# Designing a nanobody against a Sphingobacterium peptidase-domain protein

The target is a peptidase S24/S26A/S26B/S26C domain-containing protein from Sphingobacterium, and the sequence used here may represent just one domain of it.

Target sequence: MLKLTTTPSKSNVKAKCHYFEAQGNSMNNGKIYNAITDGMVLQCSEVPKDEWSAKIPELIAFSCVFMMYDGDIILKSVYYVSQDCKTITLRSLNSNKKEYPDFEIELANVRTVYIVDKRVI

The binder is a nanobody (VHH) of 118 residues.

Starting design: QVQLQESGGGLVQAGGSLRLSCAASGSTDSIYYMGWYRQAPGKEREFVAAILRDGRAFYADSVKGRFTISRDNAKNTVYLQMNSLKPEDTAVYYCAVVNEDELEILYWGQGTQVTVSS

Co-folded model of the target and the binder:
């Protein structure tokens, strides 16, 4: 679960960045180099909607934020993209599949897609 | 942990064909993503094509219909068949793979030069 934050980062003022605070352990794989831990602030860049079909397949294996029209904000890794680019299978970095199973979303239900650029502090 | 060796690059006339290969060795049991990227001088590295373990393939718009990606899971090898080559396809081509248990970590090859003359 995520919430939008306005915590500034000087390195990204001109890049039109968005910031999210991660909540919970679904993205905590216990690895120092890429775990996303509870309370971590993420710097993110929006993927323009007219670029989704070209860009989303390139994001396979990377962490993204999906803002859903129903109000949910989802932080997950892109695991698969359907051939027609209409559905995405999302995976948690935490390997506990019983607690954090893979699931599909339909891009028609997504308002905004962000790429996670870096973990801030 | 994963080593990648590209081959098949070279000089070719426009309209010609090349087939790139990339063999993965080391800890290869969990490779689910194999892909090709390219970088022309003075430009950023860009996505070309990728293939997942189940055979789903994705292509950049600039290469659709001309390039075909395939993989041989027994050999842990990915191929890029490049047809109808254009001068703008000139670049160093890099193989990349991702292990399922190491998401966000790309293993890269050293690159192979492809040069398309007009």
């Amino acid at each position: 679960m995520l919430k939008l934050t306005t915590t500034p980062s000087k390195s990204n003022v001109k890049a039109k960045c968005h910031y999210f605070e991660a909540q919970g352990n679904s993205m905590n794989n216990g690895k120092i180099y890429n775990a996303i831990t509870d309370g971590m602030v993420l710097q993110c860049s929006e993927v323009p909607k007219d670029e989704w079909s070209a860009k989303i397949p390139e994001l396979i294996a990377f962490s993204c934020v999906f803002m859903m029209y129903d109000g949910d904000i989802i932080l997950k890794s892109v695991y698969y993209v359907s051939q027609d680019c209409k559905t995405i299978t999302l995976r948690s970095l935490n390997s506990n599949k019983k607690e954090y199973p893979d699931f599909e979303i339909e891009l028609a239900n997504v308002r905004t897609v962000y790429i996670v650029d870096k973990r801030v502090i | 942990q994963v080593q990648l060796q590209e081959s098949g690059g070279g000089l070719v006339q426009a309209g010609g064909s090349l087939r790139l290969s990339c063999a993965a060795s080391g800890s290869t049991d969990s490779i689910y993503y194999m892909g090709w990227y390219r970088q022309a001088p003075g430009k950023e590295r860009e996505f070309v094509a990728a293939i997942l373990r189940d055979g789903r393939a994705f292509y950049a718009d600039s290469v659709k219909g001309r390039f075909t990606i395939s993989r041989d899971n027994a050999k842990n090898t990915v191929y890029l068949q490049m047809n109808s080559l254009k001068p703008e396809d000139t670049a160093v081509y890099y193989c990349a793979v991702v292990n399922e248990d190491e998401l966000e970590i790309l293993y890269w090859g050293q690159g192979t030069q492809v040069t398309v003359s007009s």

The site spans the target's strand residues A61 to S63, S77 to V81 and R91. Around them lie helical P57 and E58 and loop residues including K31, Y33, N34, I60, Q83 and L93. Numbering runs sequentially along each chain and follows no antibody scheme.

Nothing here has been tested in the laboratory: all structures and effects on binding are computed. Each variant is built on and compared with the baseline, the best design up to that point. Changes are always in the binder.

## CDR2 and CDR3 along the target's strands

Problem: In CDR2, R56 rests against the target's Y80 and hydrogen-bonds to the backbone of V81. What does the charge reversal R56D do?

Solution: Predicted affinity increases, and R56D joins the baseline. The aspartate gives up the V81 bond but stays against Y80 and now hydrogen-bonds to it. A short acceptor may suit the tyrosine's hydroxyl better than a long, flexible arginine does.

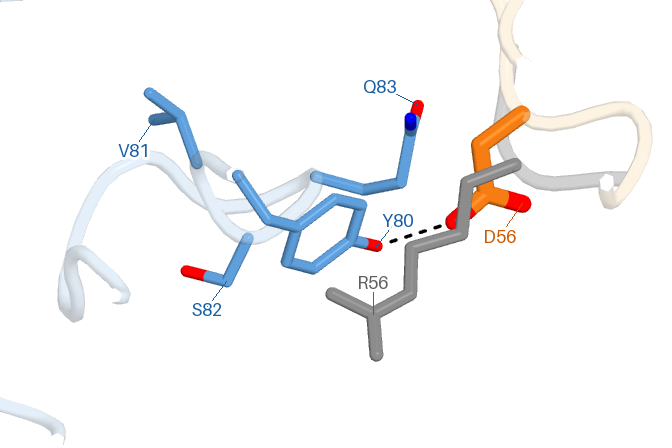
R56D beside target Y80, V81 and Q83, with the old side chain gray, the new one orange and target residues blue, as in all close-ups. In every panel, a dashed line is a polar contact in that particular model; the text follows the consensus of the predictions, so the two can differ.

Problem: E104 in CDR3 pairs its backbone with that of the target's A61, hydrogen-bonds to the side chain and backbone of S63, and forms a salt bridge with R119. How does E104S fare?

Solution: The modelled interface deteriorates sharply. The nanobody adopts a different pose, in which the serine touches the target's I115 and hydrogen-bonds to D117. Serine is probably too short to maintain the original polar network.

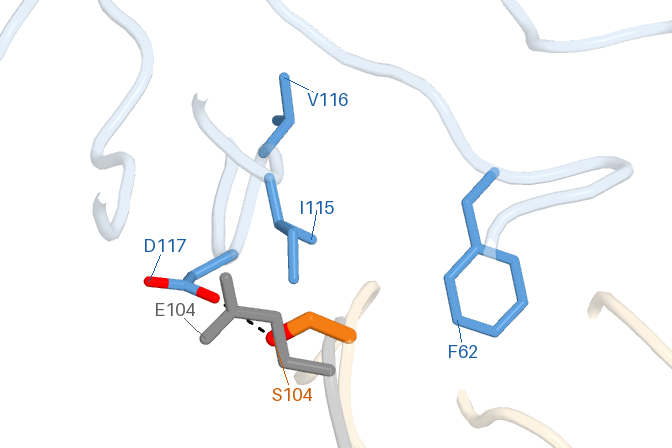
E104S near target F62, I115 and D117, with the baseline overlaid on the variant.

Problem: E100 in CDR3 lies against the target's Y79, hydrogen-bonds to it and forms a salt bridge with R91. What follows from shortening it with E100D?

Solution: The variant underperforms in silico. Aspartate keeps the same interactions, and the binder's E102 even gains a salt bridge with the target's K31. The contacts do not explain the loss, though glutamate's extra reach may allow better geometry.

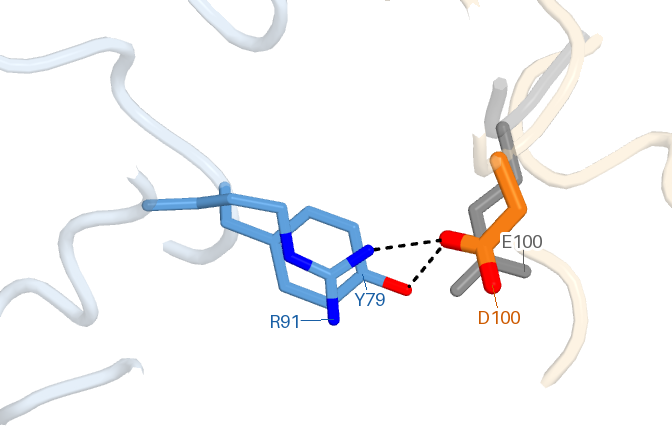
E100D with target Y79 and R91.

Problem: L103 in CDR3 touches the target's A61 and R91, while its backbone hydrogen-bonds to N34. What is the effect of L103T?

Solution: Predicted affinity decreases steeply. Threonine retains the N34 bond and the A61 contact and meets L93 in place of R91, while the binder's E100 stops packing against Y79. A smaller, more polar side chain probably fills this space poorly.

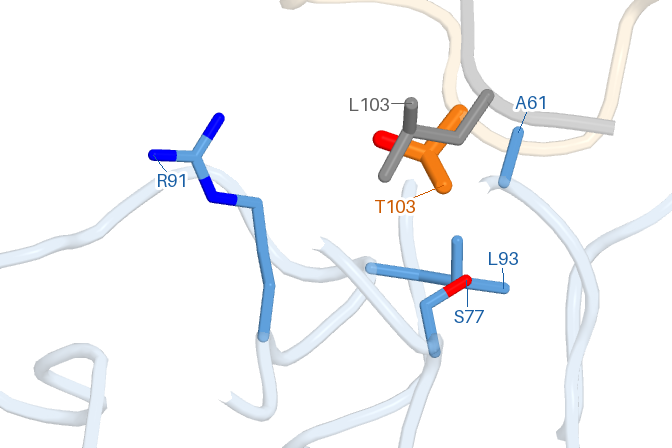
L103T among target A61, S77, R91 and L93.

Problem: The ring of F58 in CDR2 sits against the target's P57, I60 and V81. How does F58K compare?

Solution: This change is expected to reduce affinity. Lysine still reaches P57 and I60 and hydrogen-bonds to the V81 backbone. Elsewhere, the binder's E102 pairs with K31, but its A57 loses a backbone hydrogen bond to Q83. A flexible, charged chain likely covers this nonpolar patch less well than a ring.

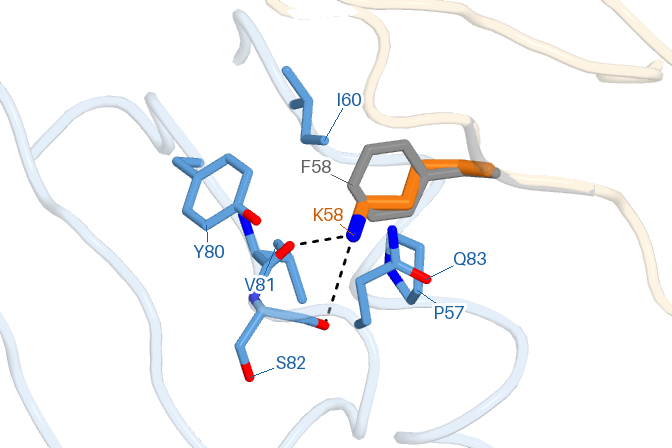
F58K near target P57, I60, V81 and Q83.

Problem: E104Q keeps the length of the glutamate that engages the target's A61, S63 and R119, but removes its charge. What happens?

Solution: The variant underperforms badly in silico. No reliable binding arrangement emerges, so there are no new contacts to interpret. Since glutamine is about the same size, the result suggests that the carboxylate itself matters.

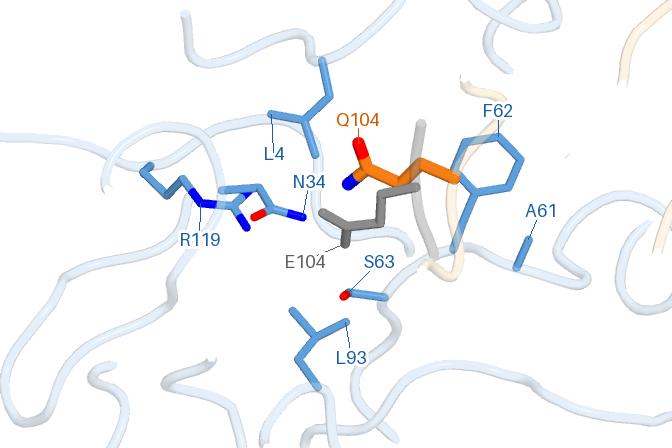
E104Q overlaid on the baseline's pose, with target A61, F62, S63 and R119.

Problem: In CDR3, E100 bonds to the target's Y79 and R91, whereas E102 only grazes K31. What does E100D+E102D do?

Solution: Predicted affinity decreases. D100 preserves the glutamate's interactions, and D102 forms a salt bridge with K31. E100D also loses ground alone, so the second change evidently fails to rescue it, perhaps because an ion pair with a mobile surface lysine is worth little.

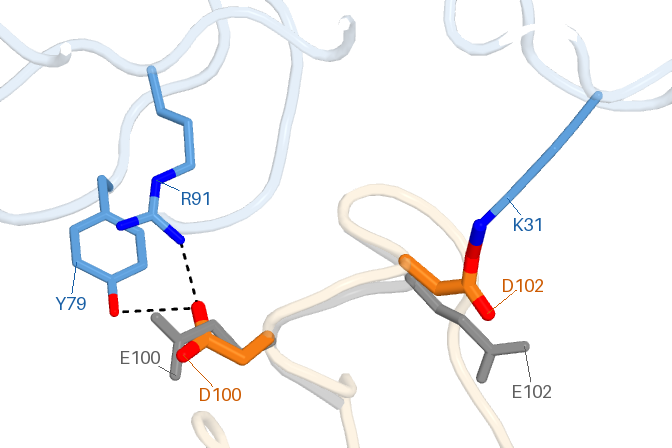
E100D+E102D with target K31, Y79 and R91.

## CDR1 and the neighbouring loops around Y79

Problem: The binder's Y32, in CDR1, nestles against the target's I60 and Y79. What is the result of Y32K?

Solution: The modelled interface deteriorates severely, and the nanobody can no longer be placed with confidence. The tyrosine probably supplies a broad, flat surface for these hydrophobic neighbours that lysine cannot match.

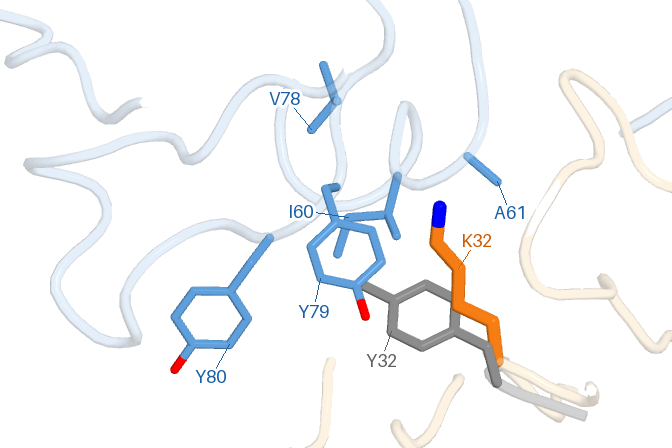
Y32K overlaid on the baseline's pose, with target I60, A61 and Y79.

Problem: E100W puts a large aromatic residue where glutamate meets the target's Y79 and R91. How does it perform?

Solution: A large drop in affinity is predicted, with no dependable pose. Tryptophan can in principle stack on tyrosine or arginine, but it cannot form the salt bridge, and its bulk may not fit.

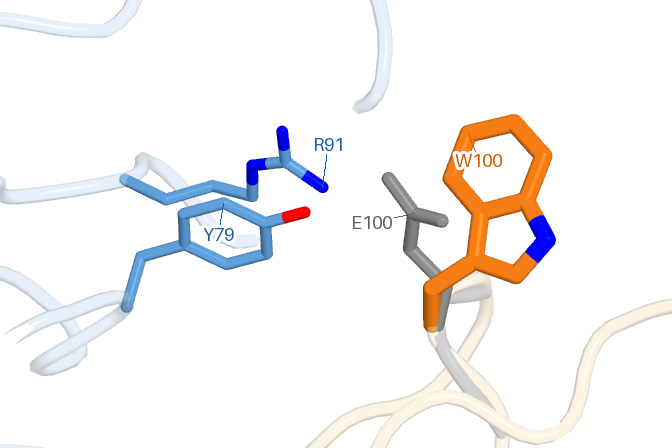
E100W overlaid on the baseline's pose, with target Y79 and R91.

Problem: L103 contacts the target's N34, A61 and R91, and its neighbour E104 bonds to A61, S63 and R119. What comes of L103P+E104S?

Solution: The pair is expected to reduce affinity greatly, and the model finds no convincing placement. E104S is very damaging alone, so the proline's share cannot be separated out.

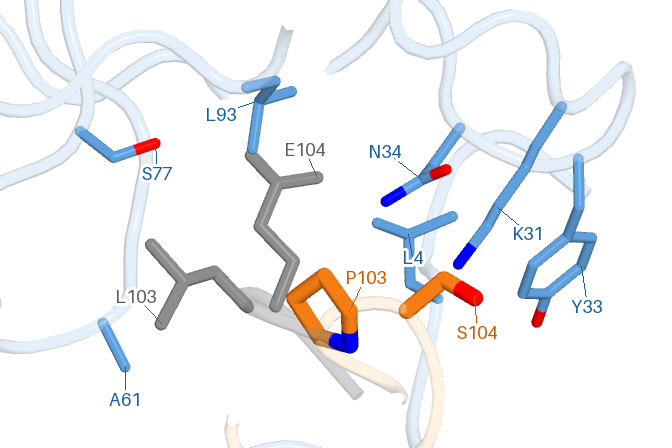
L103P+E104S overlaid on the baseline's pose, with target N34, A61, S77 and L93.

Problem: E104Y offers a ring and a hydroxyl in place of the acid that bonds to the target's S63 and R119. What is the outcome?

Solution: Predicted affinity decreases sharply, and the docking is too uncertain to read. Serine, glutamine and tyrosine can all form hydrogen bonds, yet none substitutes here, which points to a need for the negative charge.

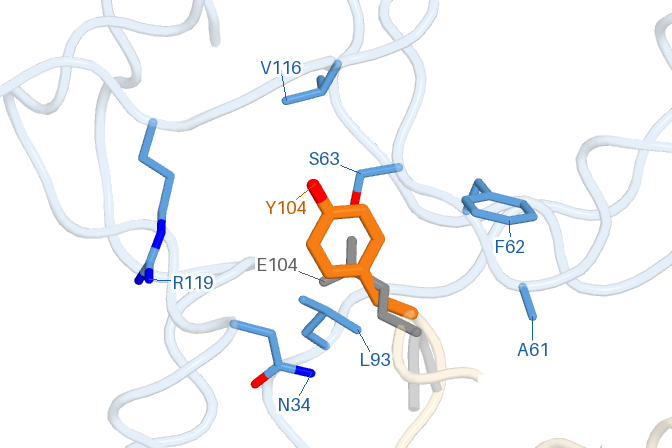
E104Y with target A61, F62, S63 and R119.

Problem: E100 engages the target's Y79 and R91, while L103 touches A61 and R91 and bonds to N34. How does E100D+L103P fare?

Solution: It underperforms in silico by a wide margin. D100 still bonds to both partners and adds a backbone hydrogen bond to R91. P103 touches R91 and L93 but loses A61 and N34, and the binder's E104 loses its A61 backbone pairing and R119 salt bridge. Proline, which is rigid and lacks a backbone NH, may distort the loop, although it is never tested alone.

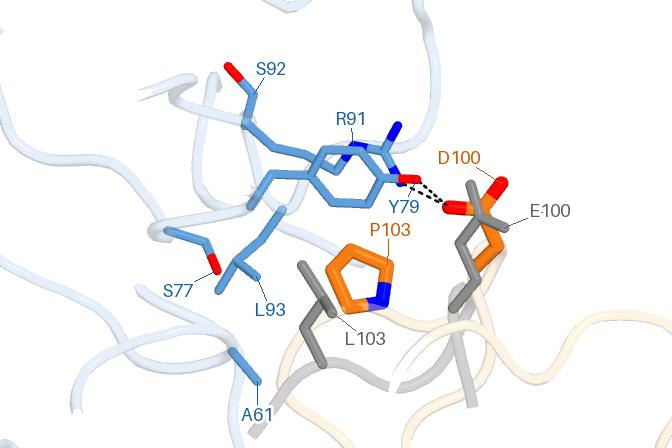
E100D+L103P among target A61, Y79, R91 and L93.

Problem: L52 in CDR2 leans on the target's Y80. What happens when L52G removes its side chain?

Solution: The modelled interface deteriorates drastically, leaving no trustworthy pose. Glycine probably opens a gap beside Y80 and may also loosen CDR2.

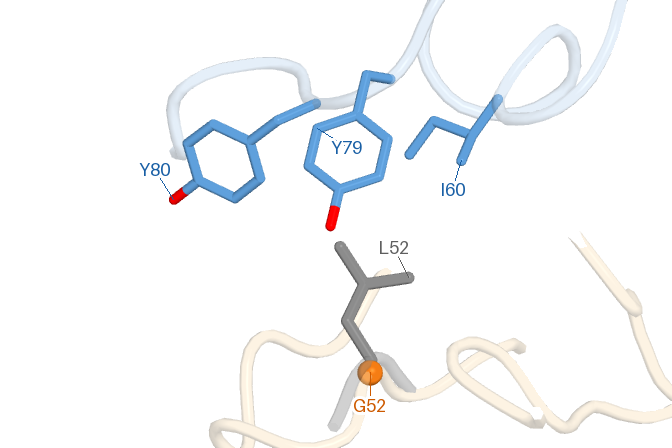
L52G overlaid on the baseline's pose, with target I60, Y79 and Y80.

## CDR3 around F62 and Y33, and CDR2 near P57

Problem: E100 bonds to the target's Y79 and R91, and L106, further along CDR3, rests on F62. What does E100I+L106S do?

Solution: Predicted affinity decreases heavily, and no binding mode is well defined. Isoleucine removes a charged partner for R91, while serine takes hydrophobic surface away from F62. Either or both could be responsible.

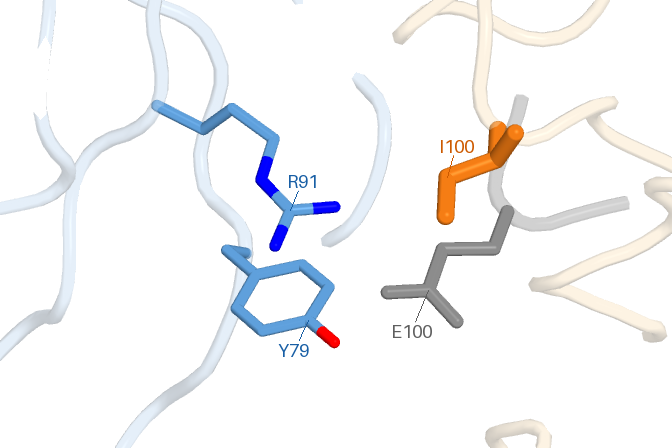
The E100I change with target Y79 and R91.

Problem: L106F exchanges the leucine lying against the target's F62 for an aromatic residue. How does it compare?

Solution: The variant outperforms the baseline in silico, so L106F is carried forward with R56D. The ring touches both A61 and F62, probably covering more nonpolar surface. Nearby, the binder's L103 trades A61 for S77, and E104 settles against S63 while losing its bond to that residue's backbone.

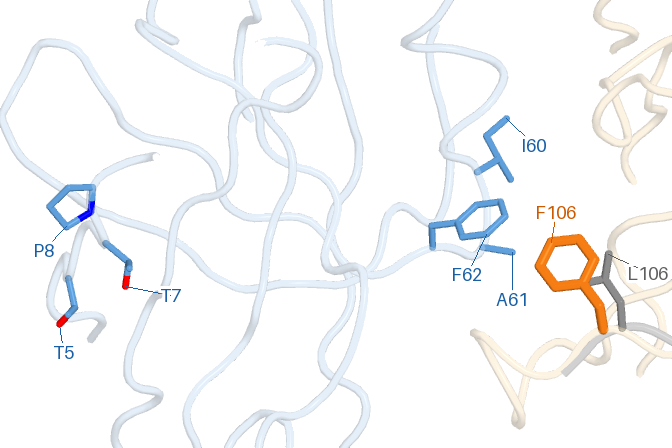
L106F near target I60, A61 and F62.

Problem: In this baseline, F58 touches the target's P57, I60 and Y80, while L103 touches S77 and R91. What is the effect of F58Y+L103F?

Solution: The pair is expected to enhance affinity, and both changes enter the baseline. Y58 lies against P57, I60 and V81 and hydrogen-bonds to the V81 backbone. F103 spreads across A61, S77, V78, Y79 and L93. Fuller packing and a new bond made without sacrificing a ring are plausible reasons, but neither change can be credited alone.

The binder's E104 also shifts, touching A61 and F62 and regaining its bond to the S63 backbone. It loses the A61 backbone pairing and the R119 salt bridge, so those interactions appear dispensable in this setting.

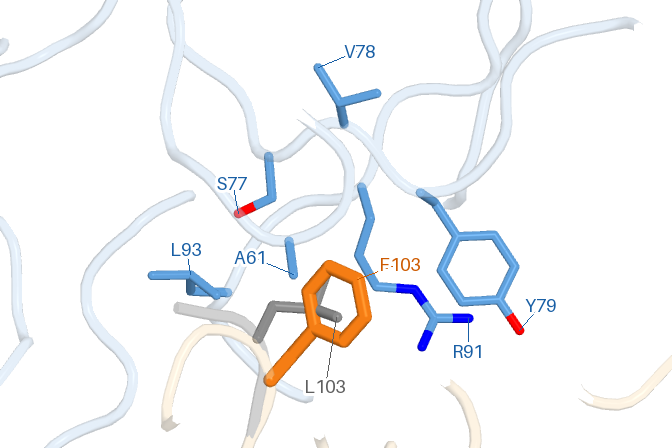
The L103F change among target A61, S77, V78, Y79 and L93.

Problem: I105 in CDR3 touches the target's Y33 and N34. What does I105Y bring?

Solution: Predicted affinity is essentially unchanged, and the baseline keeps isoleucine. Tyrosine stays against Y33 but loses N34, so the larger side chain seems to be tolerated without adding useful packing.

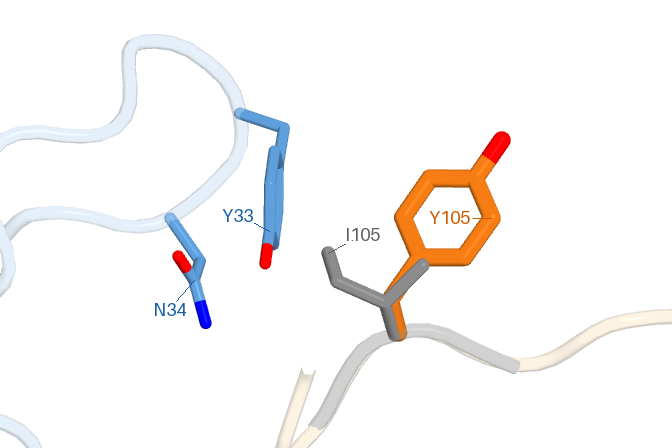
I105Y with target Y33 and N34.

## The interface as a whole

The best design is R56D+F58Y+L103F+L106F. It far outperforms the starting nanobody in silico, and its interface is modelled with confidence.

Final design: QVQLQESGGGLVQAGGSLRLSCAASGSTDSIYYMGWYRQAPGKEREFVAAILRDGDAYYADSVKGRFTISRDNAKNTVYLQMNSLKPEDTAVYYCAVVNEDEFEIFYWGQGTQVTVSS

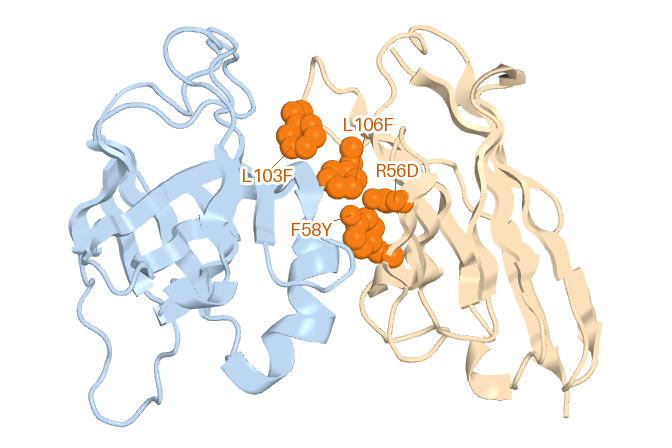
The whole final complex, with the target pale blue, the binder pale orange and side chains that differ from the start as orange spheres.

The predictions favor glutamate at binder positions 100 and 104. E100 links the target's Y79 and R91, and even aspartate serves less well. E104 hydrogen-bonds to S63 and S77 in the final model, and no neutral replacement tried comes close.

Around these acids, the models favor substantial hydrophobic or aromatic side chains: Y32 against the target's Y79, L52 against I60 and Y80, and F106 against A61 and F62. Y58 beside P57 and F103 between A61 and L93 are supported as a pair. At position 56, aspartate is preferred to arginine next to Y80, while position 105 accepts isoleucine or tyrosine.

The predictions argue against lysine at 32 or 58, glycine at 52, threonine at 103, tryptophan at 100 and the proline-containing combinations at 103. They also caution against judging a design by one new bond, since an added salt bridge to the target's K31 appears in variants whose predicted affinity falls.